# Side-chain swaps in a nanobody against GlcG

The target is the GlcG protein from Alphaproteobacteria, possibly a single domain of it: MVALATATQIAQTAFTEGEKHGVTVMSVVVTDAGGHIRLAMRSDSQGIFGVDTATGKARTALGFNRTSLHLSKIFTDPCAVAAITAATGGAFVPLGGGVVVQQDGVTVGAAAVSGGLPDVDEAIIVAAVEAAGLTVLR

The starting nanobody is: EVQLVESGGGLVQPGRSLTLSCAASGFNDGIIIDGWYRQAPGKQRELVAAIFGRFTYYADSVKGRFTISRDNAKNSIYLQMNSLRPEDTALYYCARFIVKEEKLISVWGQGTQVTVSS

Predicted complex (target, then binder):
Amino acid sequence: MVALATATQIAQTAFTEGEKHGVTVMSVVVTDAGGHIRLAMRSDSQGIFGVDTATGKARTALGFNRTSLHLSKIFTDPCAVAAITAATGGAFVPLGGGVVVQQDGVTVGAAAVSGGLPDVDEAIIVAAVEAAGLTVLR
Amino acid sequence: EVQLVESGGGLVQPGRSLTLSCAASGFNDGIIIDGWYRQAPGKQRELVAAIFGRFTYYADSVKGRFTISRDNAKNSIYLQMNSLRPEDTALYYCARFIVKEEKLISVWGQGTQVTVSS
């Protein structure tokens, strides 16, 4: 289980990493291993769906044990996307920026960024998770 | 190789029930999403019901009348259709979507016809 202190460190580092990529308006969400939000942070100027999108990315990564960027590249059949999106009540967000967080090979949570391009969002959250001494399931 | 075979379609009167079955064969390891779709003449294929783990979905037009279920022991997917109406007339397809080995594999059955008329 990712502790609140660690989730806070991940989120703060993510905002610092976002600045390096020119992404200053974003949301960061860290969940526990069950996909429940431990922490959500949203930039003052980001619209209200930023936390929802980041939460969806994190939960999507957790539900498939894949990065949400990877899922965005393999879910190309519209019928498959429709079925899973419908079955999860809209929780399926296969857009880059969500990752599974591990400690010693054990899943302890998920984390996501929403604000920039999918590749950039993933780079930001990966750097933030690794800076906290945790690993990303690739 | 995964294959899906539907059965249970037919001609029925309004208000009656049918159970559609979809027998899956082949190796079905991975993350699995199952669905029932239907296509009426001249219309686009539409999602009727879906099952993914403990989550289920039903189109508004069938909610309360249709039930999707999965029997893992028999590797089969079912659609229980109660209180059938003429507008339920369509070719019904079972579909299975499998996330495995860095790929999405989409498998479709050939379809089973359901006709609801007096």
């Amino acid at each position: 289980m990712v502790a609140l202190a660690t989730a806070t460190q991940i989120a703060q580092t993510a905002f610092t990493e976002g600045e390096k990529h020119g992404v200053t308006v974003m949301s960061v969400v860290v969940t526990d291993a069950g996909g429940h939000i431990r922490l959500a942070m949203r930039s003052d100027s980001q619209g209200i769906f930023g936390v929802d999108t980041a939460t969806g990315k994190a939960r999507t990564a957790l539900g498939f044990n894949r990065t949400s960027l990877h899922l965005s590249k393999i879910f190309t059949d519209p019928c498959a996307v429709a079925a899973i999106t419908a079955a999860t009540g809209g929780a399926f967000v296969p857009l880059g920026g969500g990752v599974v967080v591990q400690q010693d090979g054990v899943t302890v949570g998920a984390a996501a960024v929403s604000g920039g391009l999918p590749d950039v969002d993933e780079a930001i959250i990966v750097a933030a998770v690794e800076a906290a001494g945790l690993t990303v399931l690739r | 190789e995964v294959q899906l075979v539907e059965s249970g379609g037919g001609l029925v009167q309004p208000g009656r029930s049918l159970t559609l079955s979809c027998a899956a064969s082949g190796f079905n390891d991975g993350i699995i999403i199952d669905g029932w779709y239907r296509q009426a003449p001249g219309k686009q294929r539409e999602l009727v019901a879906a099952i993914f783990g403990r989550f289920t979905y039903y189109a508004d037009s069938v909610k309360g009348r249709f039930t999707i279920s999965r029997d893992n022991a028999k590797n089969s997917i079912y659609l229980q259709m109660n209180s059938l109406r003429p507008e339920d007339t369509a070719l019904y397809y079972c579909a299975r979507f499998i996330v495995k080995e860095e790929k999405l594999i989409s498998v479709w059955g050939q379809g089973t016809q359901v006709t609801v008329s007096s």

The site is largely helical. On the target, Cys79, Ala80, Ala83, Ile84, Ala86 and Ala87 form an apolar surface beside Phe64 and Phe75, with polar groups supplied by Asn65, Arg66, His70, Asp77 and Thr88. The nanobody covers it with all three CDR loops and some framework.

Every structure and effect here comes from a model's prediction and rating of the interface, not from measurement. Numbering is sequential along each chain and follows no antibody scheme.

## Round 1: F52S

The binder's Phe52, in CDR2, rests against the target's Phe64, Ile84 and Thr88. With serine there, predicted affinity decreases sharply. The model cannot place the variant reliably, probably because a small hydroxyl side chain leaves that hydrophobic patch uncovered.

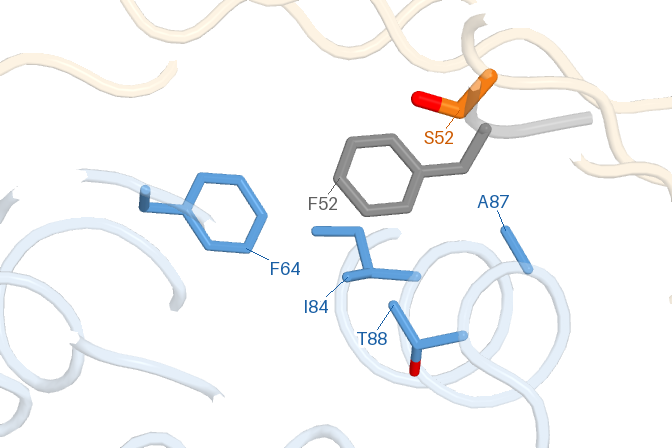
F52S, with the old side chain gray, the new one orange, and target Phe64, Ile84, Ala87 and Thr88 blue. Only one of the repeated predictions is pictured each time, with dashes for its possible hydrogen bonds; the description keeps to bonds found in a majority of the models.

## Round 2: F97M

Methionine replaces CDR3's Phe97, which lies over the target's Cys79, Ala80 and Ala83. The result is a large decrease in predicted affinity, with no trustworthy pose. Such small residues may need a flat, rigid ring across them, which a flexible chain cannot imitate.

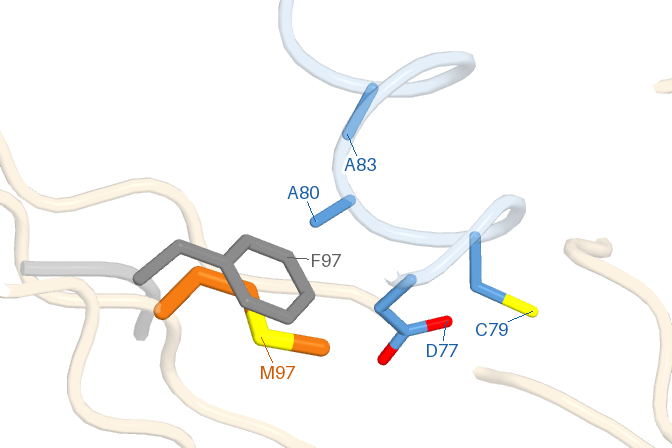
F97M beside target Asp77, Cys79, Ala80 and Ala83.

## Round 3: E101D

This swap shortens CDR3's Glu101, which only grazes the target's Arg66. Predicted affinity is essentially unchanged, and the start remains the running best. Asp101 has no lasting contact, while the binder's Leu104 picks up target Ile74. The longer side chain apparently contributes little.

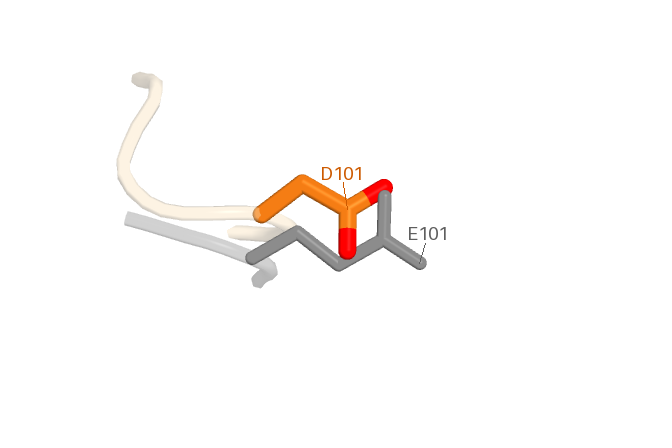
E101D, with no target residue near enough to draw.

## Round 4: Y57F

Tyr57 in CDR2, lying against the target's Ala86 and Ala87, loses its hydroxyl. Predicted affinity holds about level, so tyrosine stays. Phe57 retains only the Ala86 contact, suggesting that the hydroxyl is dispensable.

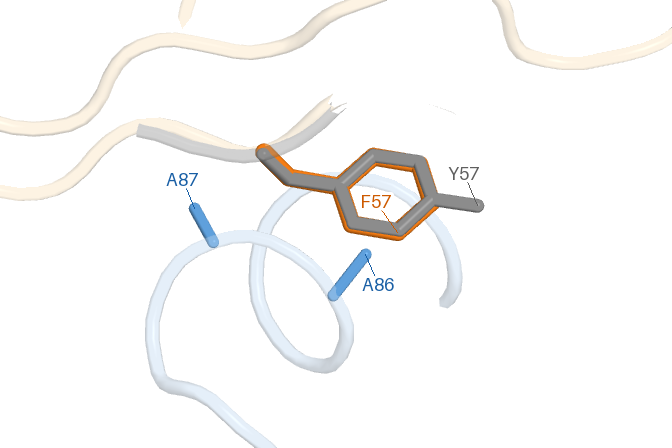
Y57F next to target Ala86 and Ala87.

## Round 5: I31Y

In CDR1, Ile31 touches the target's Phe64 and is swapped for tyrosine. Predicted affinity increases, making this the running best. Tyr31 keeps the Phe64 contact and adds a hydrogen bond to target Asn65. Elsewhere, binder Leu104 gains target Ile74 and binder Phe52 loses target Thr88. Tyrosine probably suits this spot because it serves an aromatic and a polar neighbour at once.

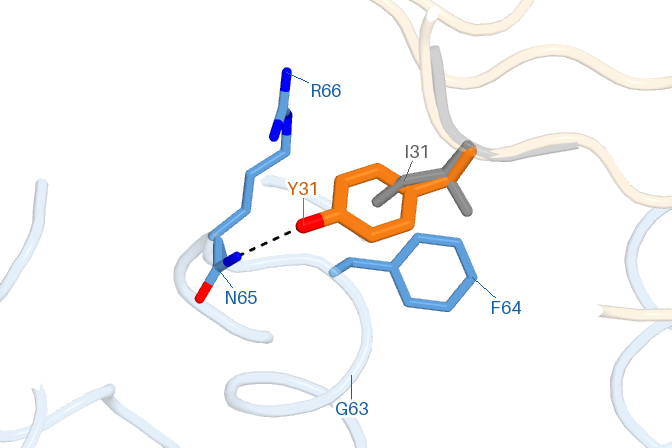
I31Y with target Gly63, Phe64, Asn65 and Arg66.

## Round 6: G53Q

Glutamine goes in for CDR2's Gly53, which has no consistent contact with the target. Predicted affinity increases, and Gln53 joins Tyr31 in the running best. It makes no steady contact either, so its contacts do not explain the gain. Replacing glycine might restrain the loop.

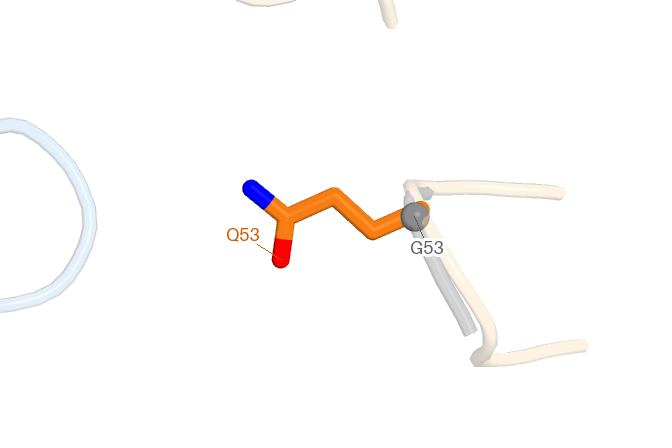
G53Q, with no target residue within drawing range.

## Round 7: I33L

In the running best, CDR1's Ile33 sits among the target's Phe64, Phe75, Ala83 and Ile84. Swapping it for leucine decreases predicted affinity. Leu33 touches Ala80, Ala83 and Ile84 but neither aromatic ring. Nearby contacts shift both ways, with binder Leu47 gaining target Ala83 as binder Phe97 loses it. Since the isomers are the same size, the position of the branch seems to matter.

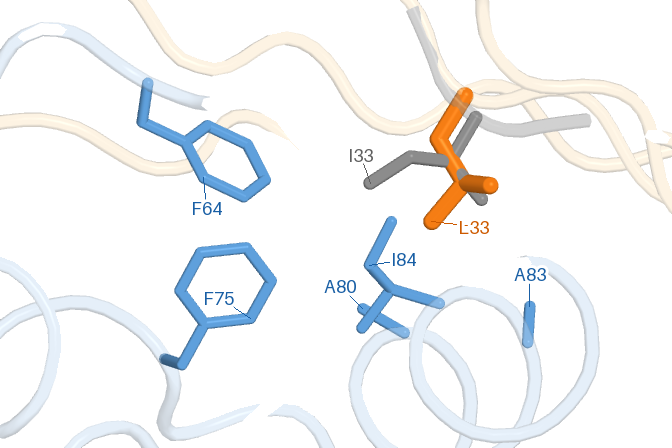
I33L among target Phe64, Phe75, Ala80, Ala83 and Ile84.

## Round 8: A50I, F52T and F55W

Three CDR2 residues change together: Ala50, which meets target Ala83; Phe52, on target Phe64 and Ile84; and Phe55, on target Ala87. Predicted affinity decreases steeply, and no dependable pose emerges. Losing the Phe52 ring echoes round 1, though the added bulk at 50 or 55 could also be responsible.

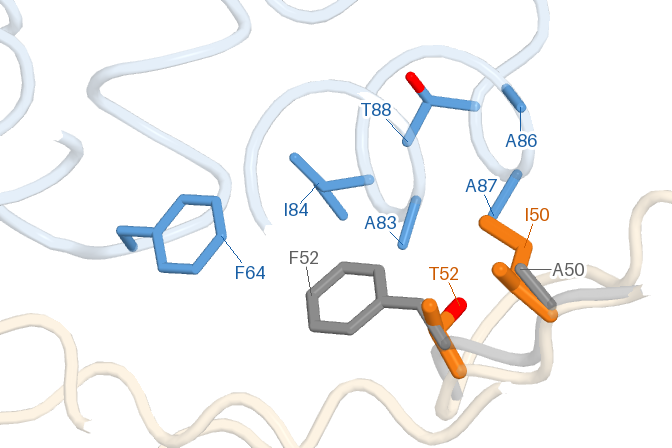
F52T and A50I laid onto the earlier design's pose, near target Phe64, Ala83, Ile84 and Ala87.

## Round 9: Y31K, F52Y and F97W

These swaps alter the binder's Tyr31, on target Phe64 and Asn65; Phe52, on target Phe64 and Ile84; and Phe97, on target Cys79, Ala80 and Ala83. A large decrease in predicted affinity follows, leaving the pose uncertain. Lysine removes a ring, tyrosine brings a hydroxyl to an apolar contact, and tryptophan needs more room. Any of these could hurt.

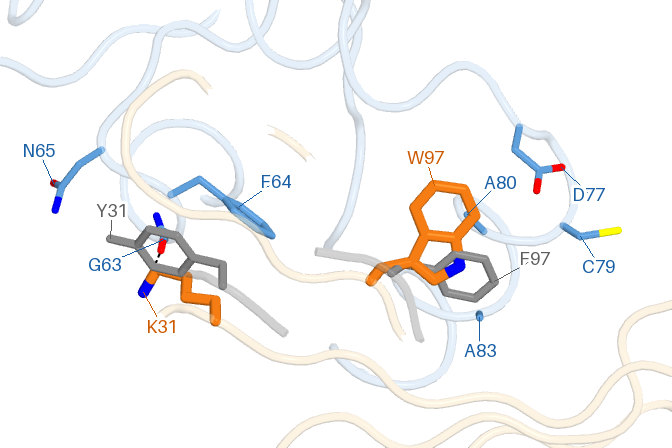
F97W and Y31K with target residues including Phe64, Asn65, Cys79, Ala80 and Ala83.

## Round 10: Y31L

Leucine takes the place of Tyr31, the partner of the target's Phe64 and Asn65. Predicted affinity decreases greatly. Leu31 still meets Phe64 but cannot make the hydrogen bond, and binder Val99 loses target Arg66. Together with round 5, this suggests that aliphatic packing is a poor substitute for tyrosine's ring and hydroxyl.

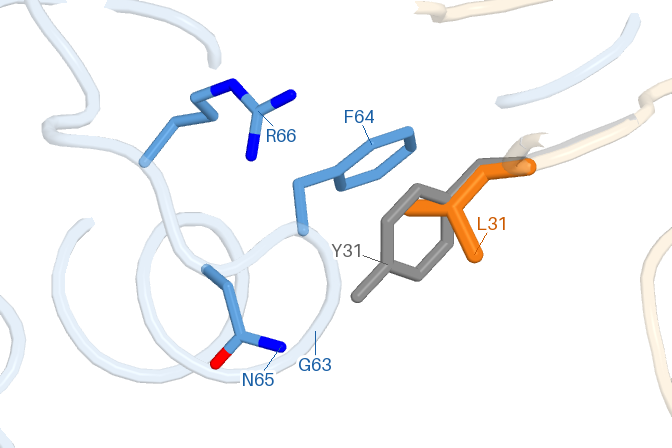
Y31L beside target Gly63, Phe64, Asn65 and Arg66.

## Round 11: A50W, T56V and L104I

Before these swaps, binder Ala50 contacts target Ala83, Thr56 brushes target Ala87, and CDR3's Leu104 leans on target Phe75. The combination strongly decreases predicted affinity, and the model settles on no clear arrangement. Tryptophan in a space occupied by a methyl group is a plausible cause, but it is not tested alone.

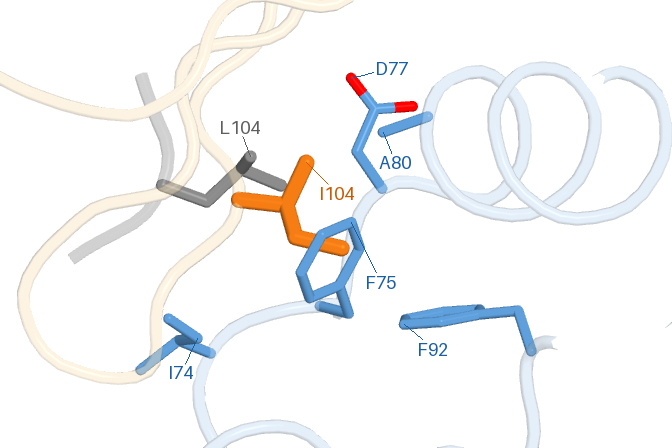
L104I laid onto the earlier design's pose, with target Ile74, Phe75, Asp77, Ala80 and Phe92.

## Round 12: Y31F, A50W and L104I

The same swaps at Ala50 and Leu104, facing target Ala83 and Phe75, now accompany removal of the Tyr31 hydroxyl that bonds to target Asn65. Again predicted affinity decreases sharply, without a reliable pose. Suspicion falls on the shared pair, so the round says little about Phe31 itself.

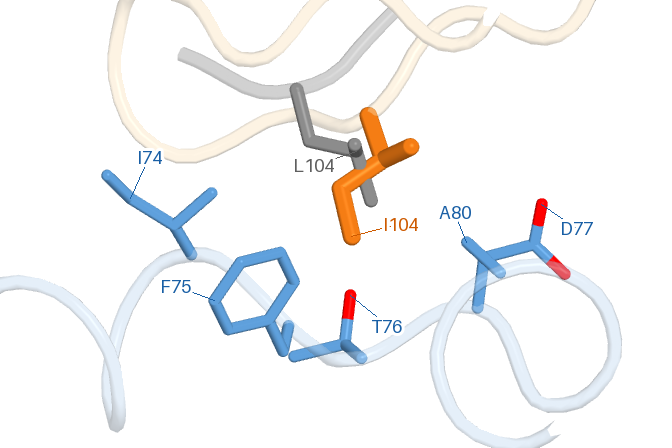
L104I near target Ile74, Phe75, Thr76, Asp77 and Ala80.

## Round 13: V99W

Val99 in CDR3, nestled against the target's Phe64, Arg66 and Phe75, becomes tryptophan. Predicted affinity decreases by a wide margin. Trp99 keeps those partners and also reaches target Leu71 and Ile74. However, the binder loses its hydrogen bonds from Tyr31 to Asn65 and from the Glu101 backbone to Arg66, along with Ile33's contact with Phe75. The large ring appears to win its contacts by displacing its neighbours.

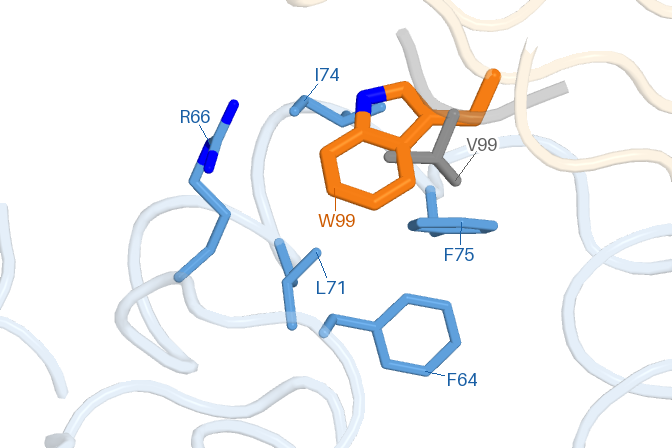
V99W among target Phe64, Arg66, Leu71, Ile74 and Phe75.

## Round 14: T56M

Methionine replaces CDR2's Thr56, which skims the target's Ala87. There is no appreciable change in predicted affinity, and threonine is retained. Met56 touches Ala87 just as lightly, as one might expect at the periphery.

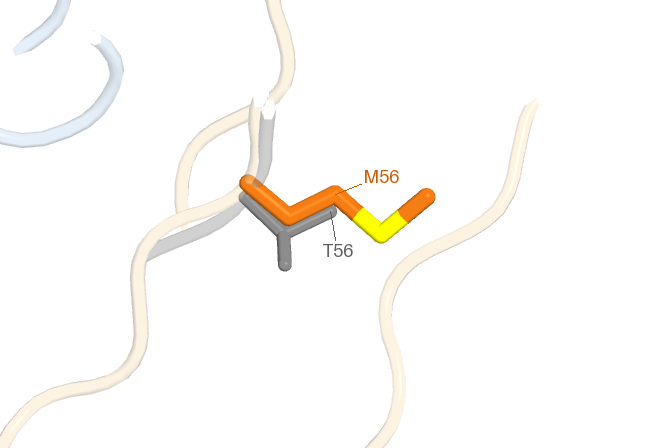
T56M, with no target residue close enough to show.

## Round 15: F55L, K100Y and E102D

In CDR2, Phe55 lies on target Ala87. In CDR3, Lys100 just reaches target Arg66, and Glu102 both presses against and hydrogen-bonds to target His70. Swapping all three increases predicted affinity, and the set passes into the running best.

Leu55 now meets target Thr88, Tyr100 remains marginal at Arg66, and Asp102 keeps both interactions with His70. Binder Leu104 also gains target Ala80. The shorter acid may hold the histidine with less flexibility to lose, but no single swap can be credited.

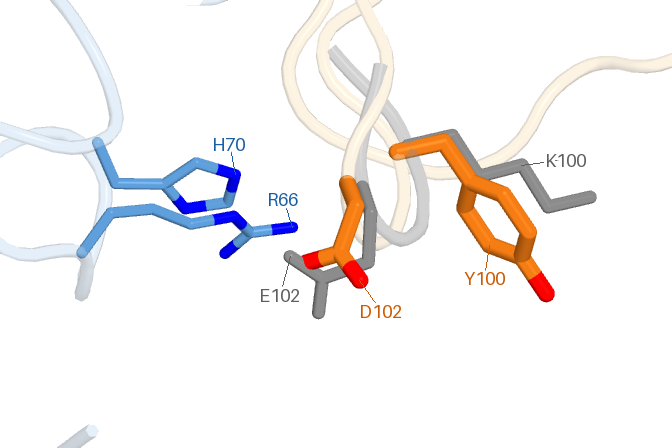
E102D and K100Y with target Arg66 and His70.

## Round 16: Y31I, Q53G and V99F

Two binder positions return to their starting residues: Tyr31, on target Phe64 and Asn65, and Gln53, which has no regular partner. Val99, on target Phe64 and Phe75, becomes phenylalanine. Predicted affinity decreases.

Ile31 lacks the Asn65 bond, and Phe99 extends to target Leu71 and Ile74. The binder gains a salt bridge from Asp102 to Arg66 and a Phe52 contact with Thr88, but Ile33 loses both target phenylalanines and Glu101 its backbone bond. Undoing two earlier gains could account for the result, although the crowding resembles round 13.

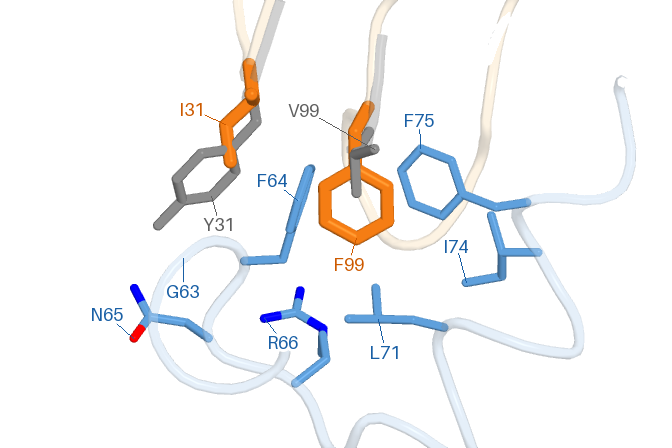
V99F and Y31I with target residues including Phe64, Asn65, Arg66, Leu71, Ile74 and Phe75.

## The design with I31Y, G53Q, F55L, K100Y and E102D

The best design overall comes from round 15, with predicted affinity far above that of the start: EVQLVESGGGLVQPGRSLTLSCAASGFNDGYIIDGWYRQAPGKQRELVAAIFQRLTYYADSVKGRFTISRDNAKNSIYLQMNSLRPEDTALYYCARFIVYEDKLISVWGQGTQVTVSS

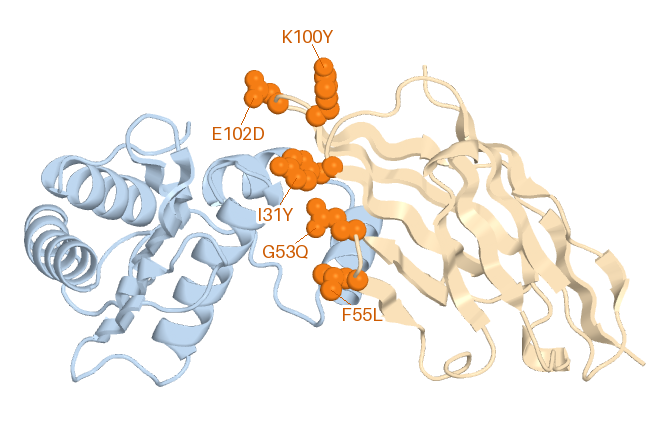
The whole final complex, with the target pale blue, the binder pale orange and the side chains that differ from the start as orange spheres.

## What GlcG wants from a binder

The predictions favor a closely fitted hydrophobic face. Binder Phe52 covers target Phe64 and Ile84, binder Phe97 lies across the small residues around target Ala80, and the compact, branched Ile33 and Val99 meet target Phe64 and Phe75. Ala50 and Leu104 look worth keeping, though they change only in combinations.

Around this core, the favored binder has tyrosine at 31 to reach target Asn65 and an acid at 102 for target His70. Glutamine is preferred to glycine at 53, while Leu55, Tyr100 and Asp102 are supported only as a set. The binder's Tyr37 and Trp108 on target Cys79, and Ser106 on target Asp77, persist but go untested. Positions 56, 57 and 101 tolerate the single swaps tried.

The predictions argue against removing the rings at 31, 52 or 97, moving the branch at 33, or adding a bulky ring at 99 and probably at 50. Touching more of the target does not appear to help when it costs the contacts already in place.